The target is an adhesin from Desulfobacterales, possibly a single domain of it, and the starting binder is an antibody Fv. All structures and outcomes here come from computation, and none has been tested experimentally.

Target sequence: MINVSKPAQEQVRMYFEGKEIAPIRIFLNSGGCGGPSLAMALDEKKDTDDVFTFDDIEYVIDKDLLEKAGPVDIDFEGTGFRLESGLKPTGGCTGCSGGTCGS

Starting design: VH: EVQLVESGGGLVQPGGSLRLSCAASGFTLSYYDMNWVRQAPGKGLEWVSYINRAGNTIYYADSVKGRFTISRDNAKNSLYLQMNSLRAEDTAVYYCARFQEIFVGGVLAYLLDYWGQGTLVTVSS VL: DIVMTQSPLSLPVTPGEPASISCRSSQSLLAGNGYSLLDWYLQKPGQSPQLLIYLSSYRFSGVPDRFSGSGSGTDFTLKISRVEAEDVGVYYCMQNVNLPTFGQGTRLEIK

Computed backbone of the complex, before any changes:
């Protein structure tokens, strides 16, 4: 299940102002300092997706990913979008707070 | 399957003109900003031009500004580069490339995720 | 213009050994949260460029985990933990803080 907060829906609508509306893919991004993390990008719907609609905008996610992630919450707070799920961090680079990630 | 196929390259004399096309298939071109990138024979990559998905924001490299015109026809899923007043230094393979936007880590990233096969433009007397 | 400088320009490597490629920018590429607007591309012989790394350290979809990117601000490194024959080609860094500029390329070859 995907939930998109009202503040996040408003920000997505603003992103699309003056643009053709396209599906938003939620996917697991690999690499990075903290290990895999959820990301959003424009993409076409696929037969392997679950599709969720909020404010006439489609959010797509691979069925297998959604099953592993559990509920996905997309929110917007002050500085930007926040994506949360049932996925556990893989540990990642503990040095992000200590200065060894990205560095 | 996502594909970008460039065409329209060839041999042209200095001062001449050439129009390149980039046909997109397997995705909706109007969802994406697009770029032209070129590579002179045996040389590195050089960004040439950008156009946003609506077609109303356009940038050019200084080396081509005033001579090249990027355009798109979203209904035909196609990108174009009109090249006028061609010079020997414009000899290159020209690629069209899709700009993907990825939101991750609190940052919006722009990256060239799909490239065409390229089309060769040779400017020679 | 932001100038991107790569080193080495030519990198002969024995298969199975590590490789490291450096990229330096004339200006900071920081975007925030420890990420920089620095991408890495590979152009294999006879092919178009393909994206490897974005935001200095994120692997693009389908890129093997033997590739890793690091660095921040002005100094960046692409590492290949164990070079395979399919890794030969020219590696380019690119900044996207403003109008894109590429490094000169690093040619990786099997010796």
């Amino acid at each position: 299940m995907i939930n998109v907060s009202k503040p996040a829906q408003e920000q997505v609508r603003m992103y699309f102002e003056g643009k053709e509306i396209a599906p938003i893919r939620i996917f697991l991004n690999s690499g990075g300092c903290g290990g895999p993390s959820l990301a959003m990008a424009l993409d076409e719907k696929k037969d392997t997706d679950d599709v969720f609609t909020f404010d006439d905008i489609e959010y797509v996610i691979d069925k297998d990913l959604l099953e592993k992630a559990g509920p996905v919450d997309i929110d917007f707070e002050g500085t930007g979008f926040r994506l949360e799920s049932g996925l556990k961090p893989t540990g990642g680079c503990t040095g992000c707070s200590g200065g060894t990630c990205g560095s | 399957e996502v594909q970008l196929v460039e065409s329209g390259g060839g041999l042209v004399q200095p001062g001449g003109s050439l129009r390149l096309s980039c046909a997109a298939s397997g995705f909706t071109l109007s969802y994406y900003d697009m770029n032209w990138v070129r590579q002179a024979p045996g040389k590195g990559l050089e960004w040439v031009s950008y156009i946003n998905r609506a077609g109303n924001t356009i940038y050019y490299a200084d080396s081509v500004k005033g001579r090249f015109t990027i355009s798109r026809d979203n209904a035909k899923n196609s990108l174009y580069l009109q090249m006028n007043s061609l010079r020997a230094e414009d000899t290159a393979v020209y690629y069209c490339a899709r700009f993907q936007e990825i939101f991750v880590g609190g940052v919006l990233a722009y990256l060239l995720d799909y490239w065409g096969q390229g089309t060769l433009v040779t400017v020679s007397s | 213009d932001i100038v991107m400088t790569q080193s080495p320009l030519s990198l002969p490597v024995t298969p199975g050994e590590p490789a490291s490629i450096s990229c330096r920018s004339s200006q900071s590429l920081l975007a925030g949260n420890g990420y920089s607007l620095l991408d890495w591309y590979l152009q294999k012989p006879g092919q178009s460029p393909q994206l490897l790394i974005y935001l200095s350290s994120y692997r693009f979809s389908g890129v093997p985990d033997r590739f890793s990117g690091s660095g921040s601000g002005t100094d960046f490194t692409l590492k290949i933990s164990r070079v395979e024959a399919e890794d030969v080609g020219v590696y380019y860094c690119m900044q996207n803080v403003n109008l894109p500029t590429f490094g000169q390329g690093t040619r990786l070859e099997i010796k």

Numbering runs sequentially along each chain, and binder residues are marked VH or VL. VH CDR-H1 sits against target Glu20, Ala22, Pro23, Leu42 and Glu44. CDR-H3 lies along the target's strands, where VH Phe103 pairs its backbone with target Met40. VL CDR-L2 follows the target from Asn29 to Gly32. Each variant is built on the best design so far, the baseline, and compared with it.

What do VH Y32F and VL R59H do together? VH Tyr32 rests against target Leu42 and hydrogen-bonds to its backbone, while VL Arg59 pairs backbones with target Ser30.

Result: Predicted binding is about the same, so the baseline stays. VH Phe32 loses the hydrogen bond and only grazes Leu42. VL His59 keeps the backbone pairing and adds contact with target Gly31, though VL Tyr58 leaves target Asn29. Gains and losses may cancel.

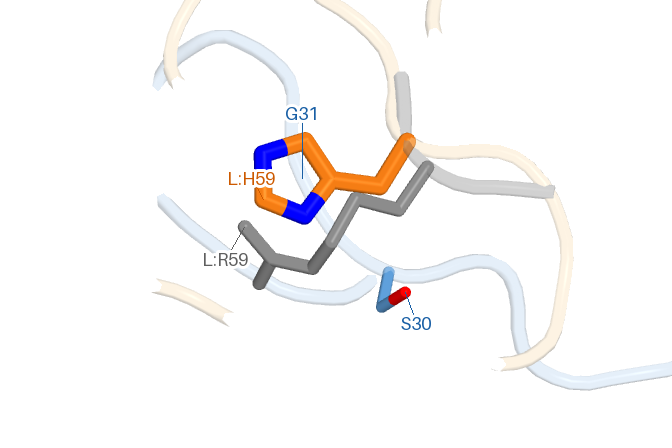
VL R59H beside target Ser30 and Gly31, with the old side chain gray, the new one orange and target residues blue. Here and below, any dashes link polar atoms that lie close in one sampled model; the discussion ignores those that don't recur across predictions.

How does VL Y54R fare? This framework tyrosine hydrogen-bonds to target Asn29.

Result: The variant is expected to be a weaker binder and is dropped. Arginine still bonds to Asn29, and new hydrogen bonds appear on VH, but VL Ser57 loses its backbone pairing with target Gly32. The rigid ring may help position CDR-L2.

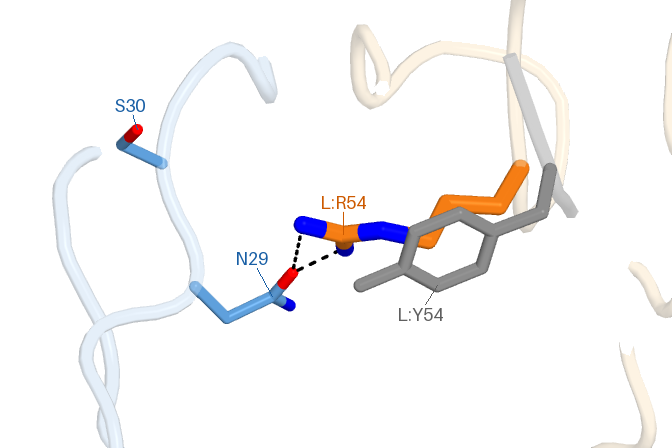
VL Y54R with target Asn29 and Ser30.

What about VL Y35V? This CDR-L1 tyrosine has no lasting contact with the target.

Result: The prediction hardly moves, and tyrosine stays. Valine makes no lasting contact either, which probably explains the tie.

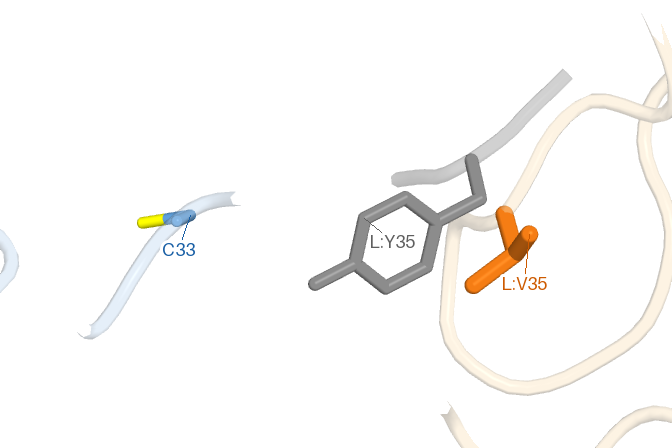
VL Y35V near target Cys33.

What happens when VH S30V and F103S join VL Y58R and R59H? VH Ser30 hydrogen-bonds to target Glu20, and VH Phe103 nestles against target Met40 and Phe81. VL Tyr58 covers target Asn29, Gly31 and Gly32, and VL Arg59 pairs with target Ser30.

Result: This is expected to be a far weaker binder, with no reliable placement on the target, and it is discarded. Removing two aromatic rings and a hydrogen-bonding hydroxyl plausibly costs too much, but no single replacement can be blamed.

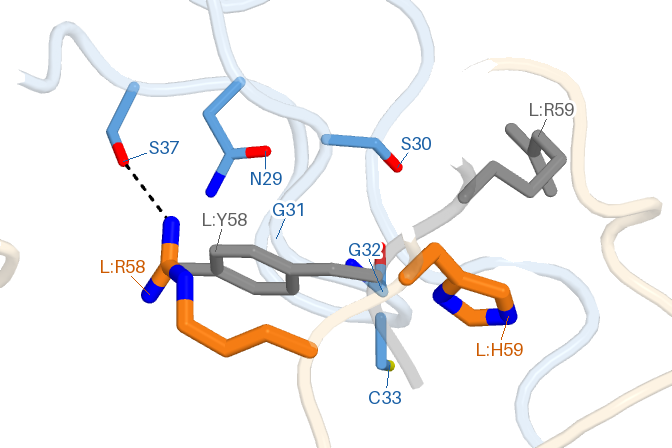
VL Y58R and R59H with target Asn29 through Cys33 and Ser37.

What comes of pairing VH I58K with VL Y58F? VH Ile58, in CDR-H2, has no regular target contact, while VL Tyr58 lies over target Asn29, Gly31 and Gly32.

Result: The pair is expected to give a stronger binder and becomes the baseline. VL Phe58 covers the same residues, so the hydroxyl seems dispensable, and VH Lys58 stays out of contact. The contacts neither explain the gain nor show which replacement supplies it.

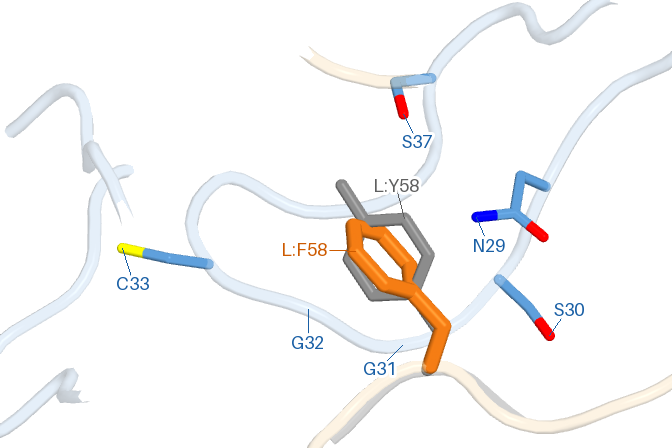
VL Y58F with target Asn29 through Cys33 and Ser37.

How does VH V104I compare? This CDR-H3 valine sits against target Ala39.

Result: Expected binding is essentially unchanged, and the baseline holds. Isoleucine keeps Ala39 and also reaches target Asn29, so there appears to be room for an extra carbon, with little reward.

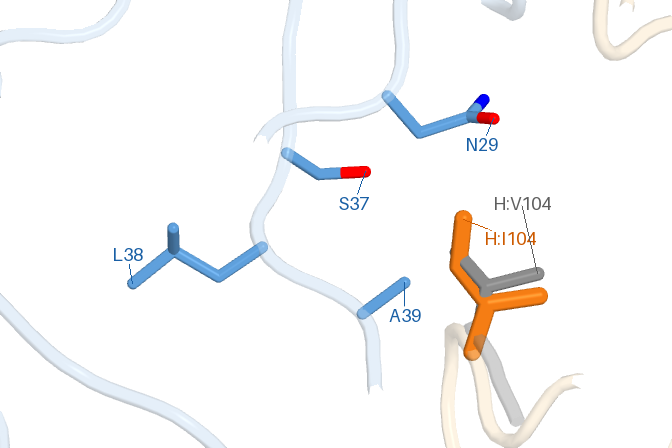
VH V104I with target Asn29, Ser37, Leu38 and Ala39.

What does VH Q100Y do? This CDR-H3 glutamine hydrogen-bonds to the backbone of target Leu42.

Result: A weaker binder is expected, so glutamine stays. Tyrosine lies against target Ala41 and Asp43 and bonds to the latter. VH Glu101 gains a backbone pairing with Leu42, but VH Tyr32 trades its Leu42 bond for one to Asp43, and VH Val104 leaves target Ala39. The bulky ring probably shifts its neighbors into a poorer fit.

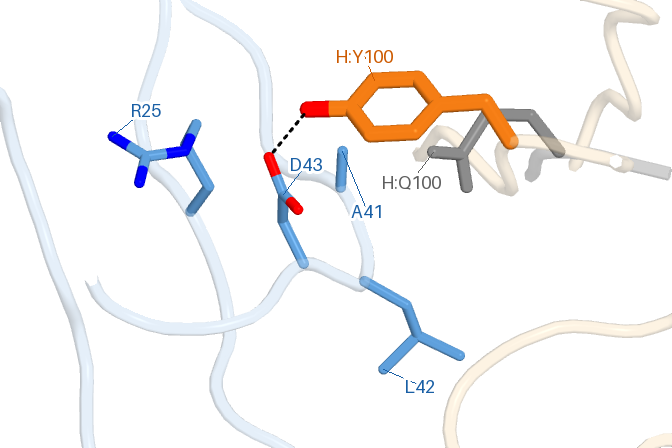
VH Q100Y with target Arg25, Ala41, Leu42 and Asp43.

What about VH Y31W? This CDR-H1 tyrosine spreads across target Glu20, Ala22, Pro23 and Glu44.

Result: The variant is expected to be a stronger binder and takes over as the baseline. Tryptophan keeps those contacts and adds a hydrogen bond to Glu20. Its broader ring likely covers the alanine and proline better, while its NH group offers a donor suited to glutamate.

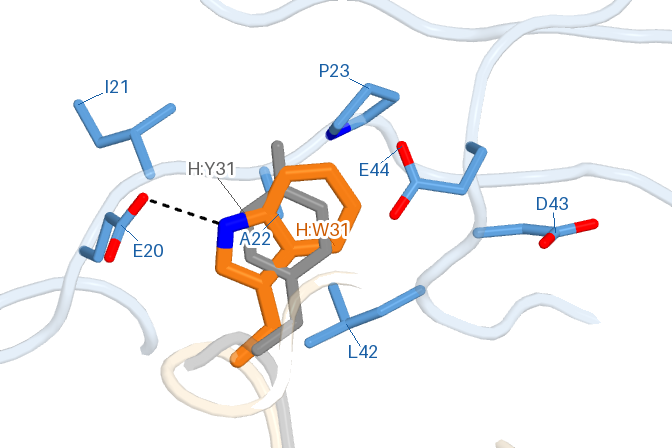
VH Y31W with target Glu20 through Pro23 and Leu42 through Glu44.

How does VH V104I behave on this baseline? The valine still touches target Ala39.

Result: Again the prediction is a tie, and valine remains. Isoleucine adds target Asn29 as before, apparently too small a change to matter.

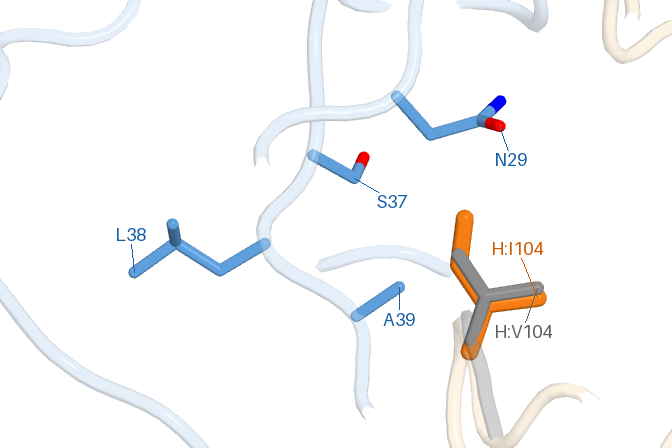
VH V104I beside target Asn29 and Ser37 through Ala39.

And if VH A54V accompanies VH V104I? VH Ala54, in CDR-H2, has no persistent contact, and VH Val104 meets target Ala39.

Result: No real change in binding is predicted, so neither is kept. VH Val54 just brushes target Gly18, and VH Ile104 spans target Asn29, Ser37 and Ala39. VH Tyr32 no longer rests against target Leu42, which may offset these small additions.

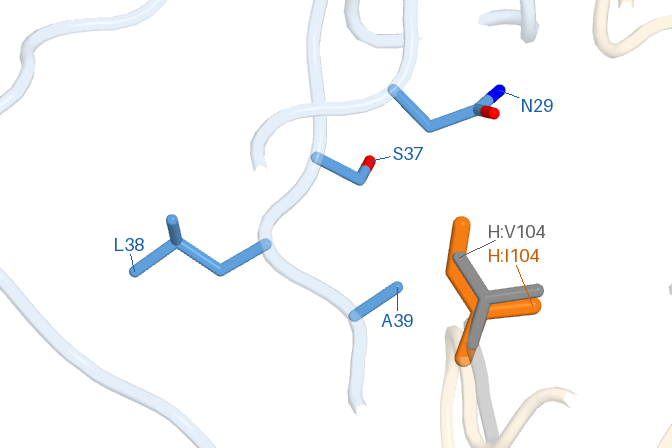
VH V104I, from the paired variant, with target Asn29, Ser37, Leu38 and Ala39.

What does VL N33Y bring? This CDR-L1 asparagine does not consistently reach the target.

Result: The variant is expected to bind about as well as the baseline, which stands. Tyrosine hydrogen-bonds to target Thr79, but an exposed bond may gain little over bonding to water.

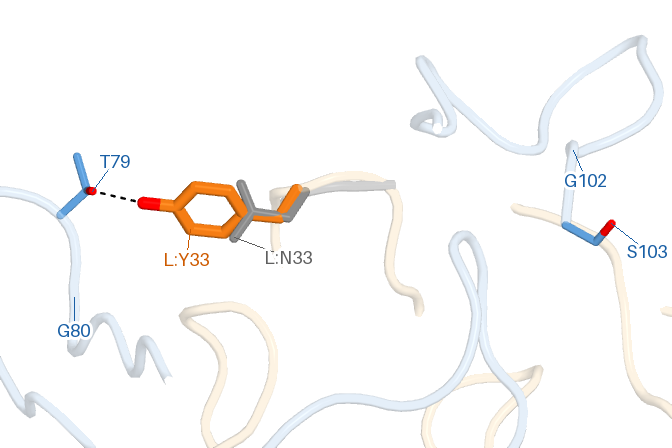
VL N33Y with target Thr79, Gly80, Gly102 and Ser103.

How does VH I102G fare? This CDR-H3 isoleucine leans on target Phe27.

Result: A much weaker binder is expected, with no dependable bound arrangement, and isoleucine stays. Glycine removes the hydrophobic partner for Phe27 and probably loosens the loop beside the backbone pairing of VH Phe103.

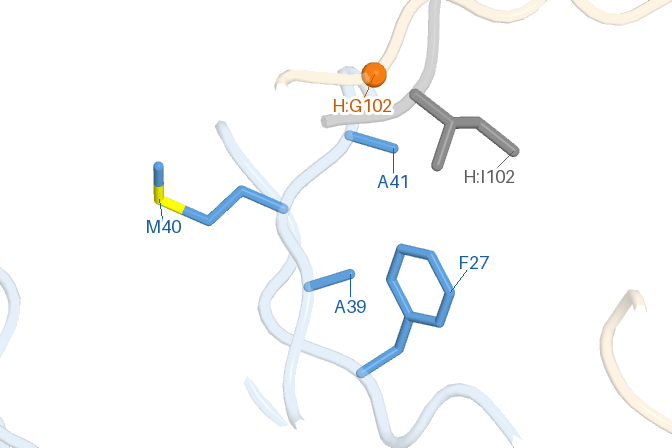
VH I102G with target Phe27, Ala39, Met40 and Ala41.

What about VH Y110S? This tyrosine is also in CDR-H3, without a lasting target contact.

Result: Predicted binding stays level, and the baseline is retained. Serine is likewise out of contact, suggesting that the interface does not depend on this ring.

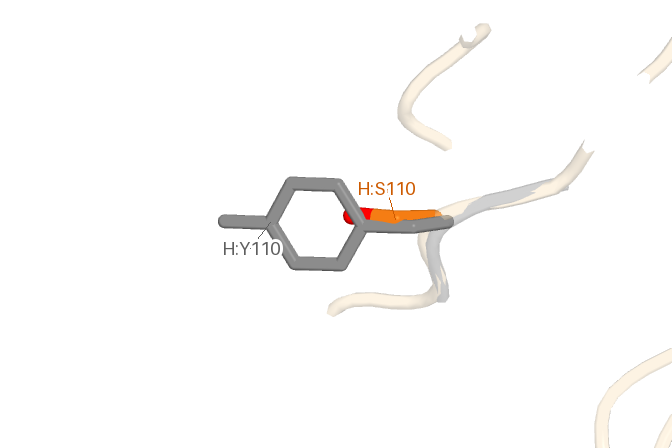
VH Y110S, with no target residue close enough to draw.

What happens when VH V104I comes with VL A31Y, G32K and F60G? VH Val104 touches target Ala39, while none of the VL residues regularly meets the target.

Result: The combination is expected to be a stronger binder and becomes the baseline. VH Ile104 spans target Asn29, Ser37 and Ala39, and the new VL residues remain out of contact. VH Trp31 gains target Asp43, and the backbone of VL Arg59 bonds to Asn29 as VL Phe58 leaves it. Since V104I alone was neutral, the VL replacements may help indirectly by reshaping their loops, though none is isolated.

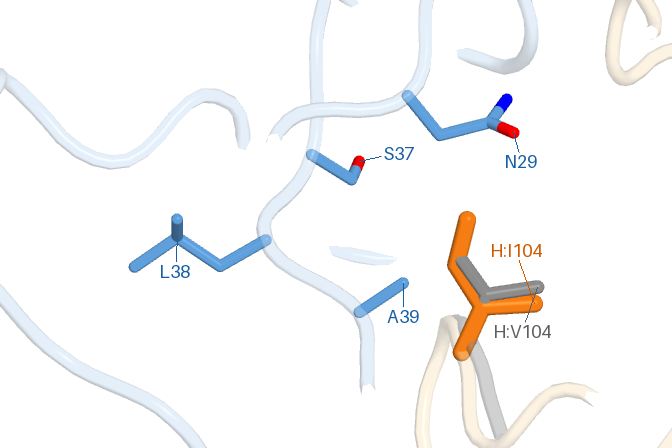
VH V104I, from the combined variant, with target Asn29, Ser37, Leu38 and Ala39.

What do VH W31G and VL Y54N do together? VH Trp31 covers target Glu20, Ala22, Pro23, Asp43 and Glu44 and bonds to Glu20. VL Tyr54 rests against target Asn29 and hydrogen-bonds to it.

Result: The variant is expected to be a far weaker binder, with no trustworthy position on the target, and is set aside. Losing aromatic anchors on both chains is the likely cause, though their shares cannot be separated.

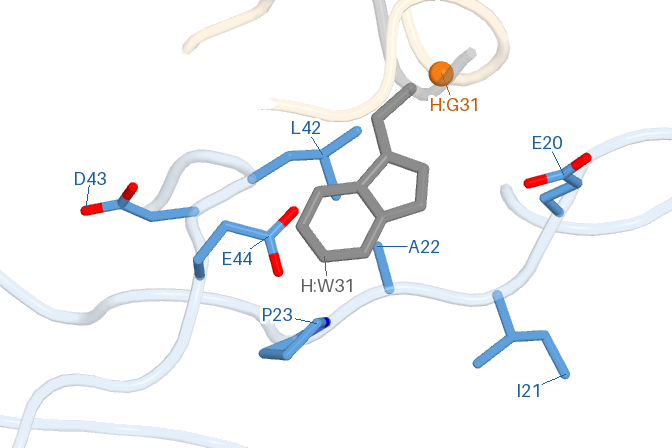
VH W31G with target Glu20 through Pro23 and Leu42 through Glu44.

The best design overall carries VH Y31W, I58K and V104I with VL A31Y, G32K, Y58F and F60G. It is expected to be a far stronger binder than the start, and its interface is predicted with confidence.

Final design: VH: EVQLVESGGGLVQPGGSLRLSCAASGFTLSWYDMNWVRQAPGKGLEWVSYINRAGNTKYYADSVKGRFTISRDNAKNSLYLQMNSLRAEDTAVYYCARFQEIFIGGVLAYLLDYWGQGTLVTVSS VL: DIVMTQSPLSLPVTPGEPASISCRSSQSLLYKNGYSLLDWYLQKPGQSPQLLIYLSSFRGSGVPDRFSGSGSGTDFTLKISRVEAEDVGVYYCMQNVNLPTFGQGTRLEIK

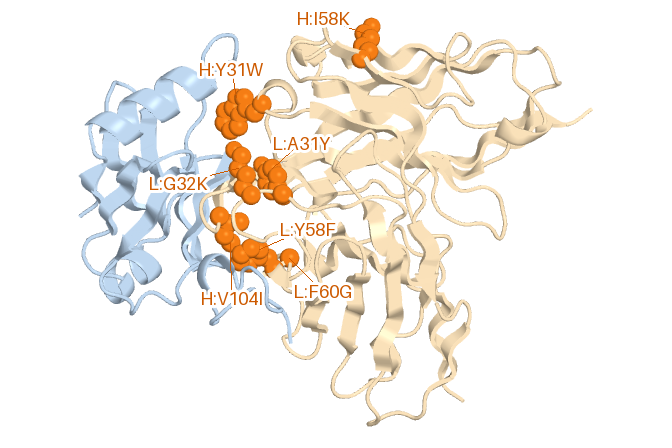
The whole final complex, with the target pale blue, the binder pale orange and side chains that differ from the start as orange spheres.

For this target, the predictions favor a broad aromatic at VH 31, best of those tried a tryptophan, covering target Ala22 and Pro23 and bonding to Glu20. They favor a hydrophobic CDR-H3 stretch along the strands: VH Ile102 against target Phe27, VH Phe103 against Met40 and Phe81, and valine or isoleucine at VH 104 over Ala39. On the other chain, they favor VL Tyr54 at target Asn29 and a ring at VL 58 over target Gly32, flanked by backbone pairings from VL 57 and 59. Polar contacts complete the modelled interface, from VH Thr28 to target Glu44, VH Ser30 to Glu20, and VH Arg53 and Glu101 to Tyr15.

The predictions disfavor shrinking the hydrophobic anchors, putting tyrosine at VH 100 or putting arginine at VL 54. An added contact alone often changes little, and one that displaces its neighbors can leave predicted binding weaker.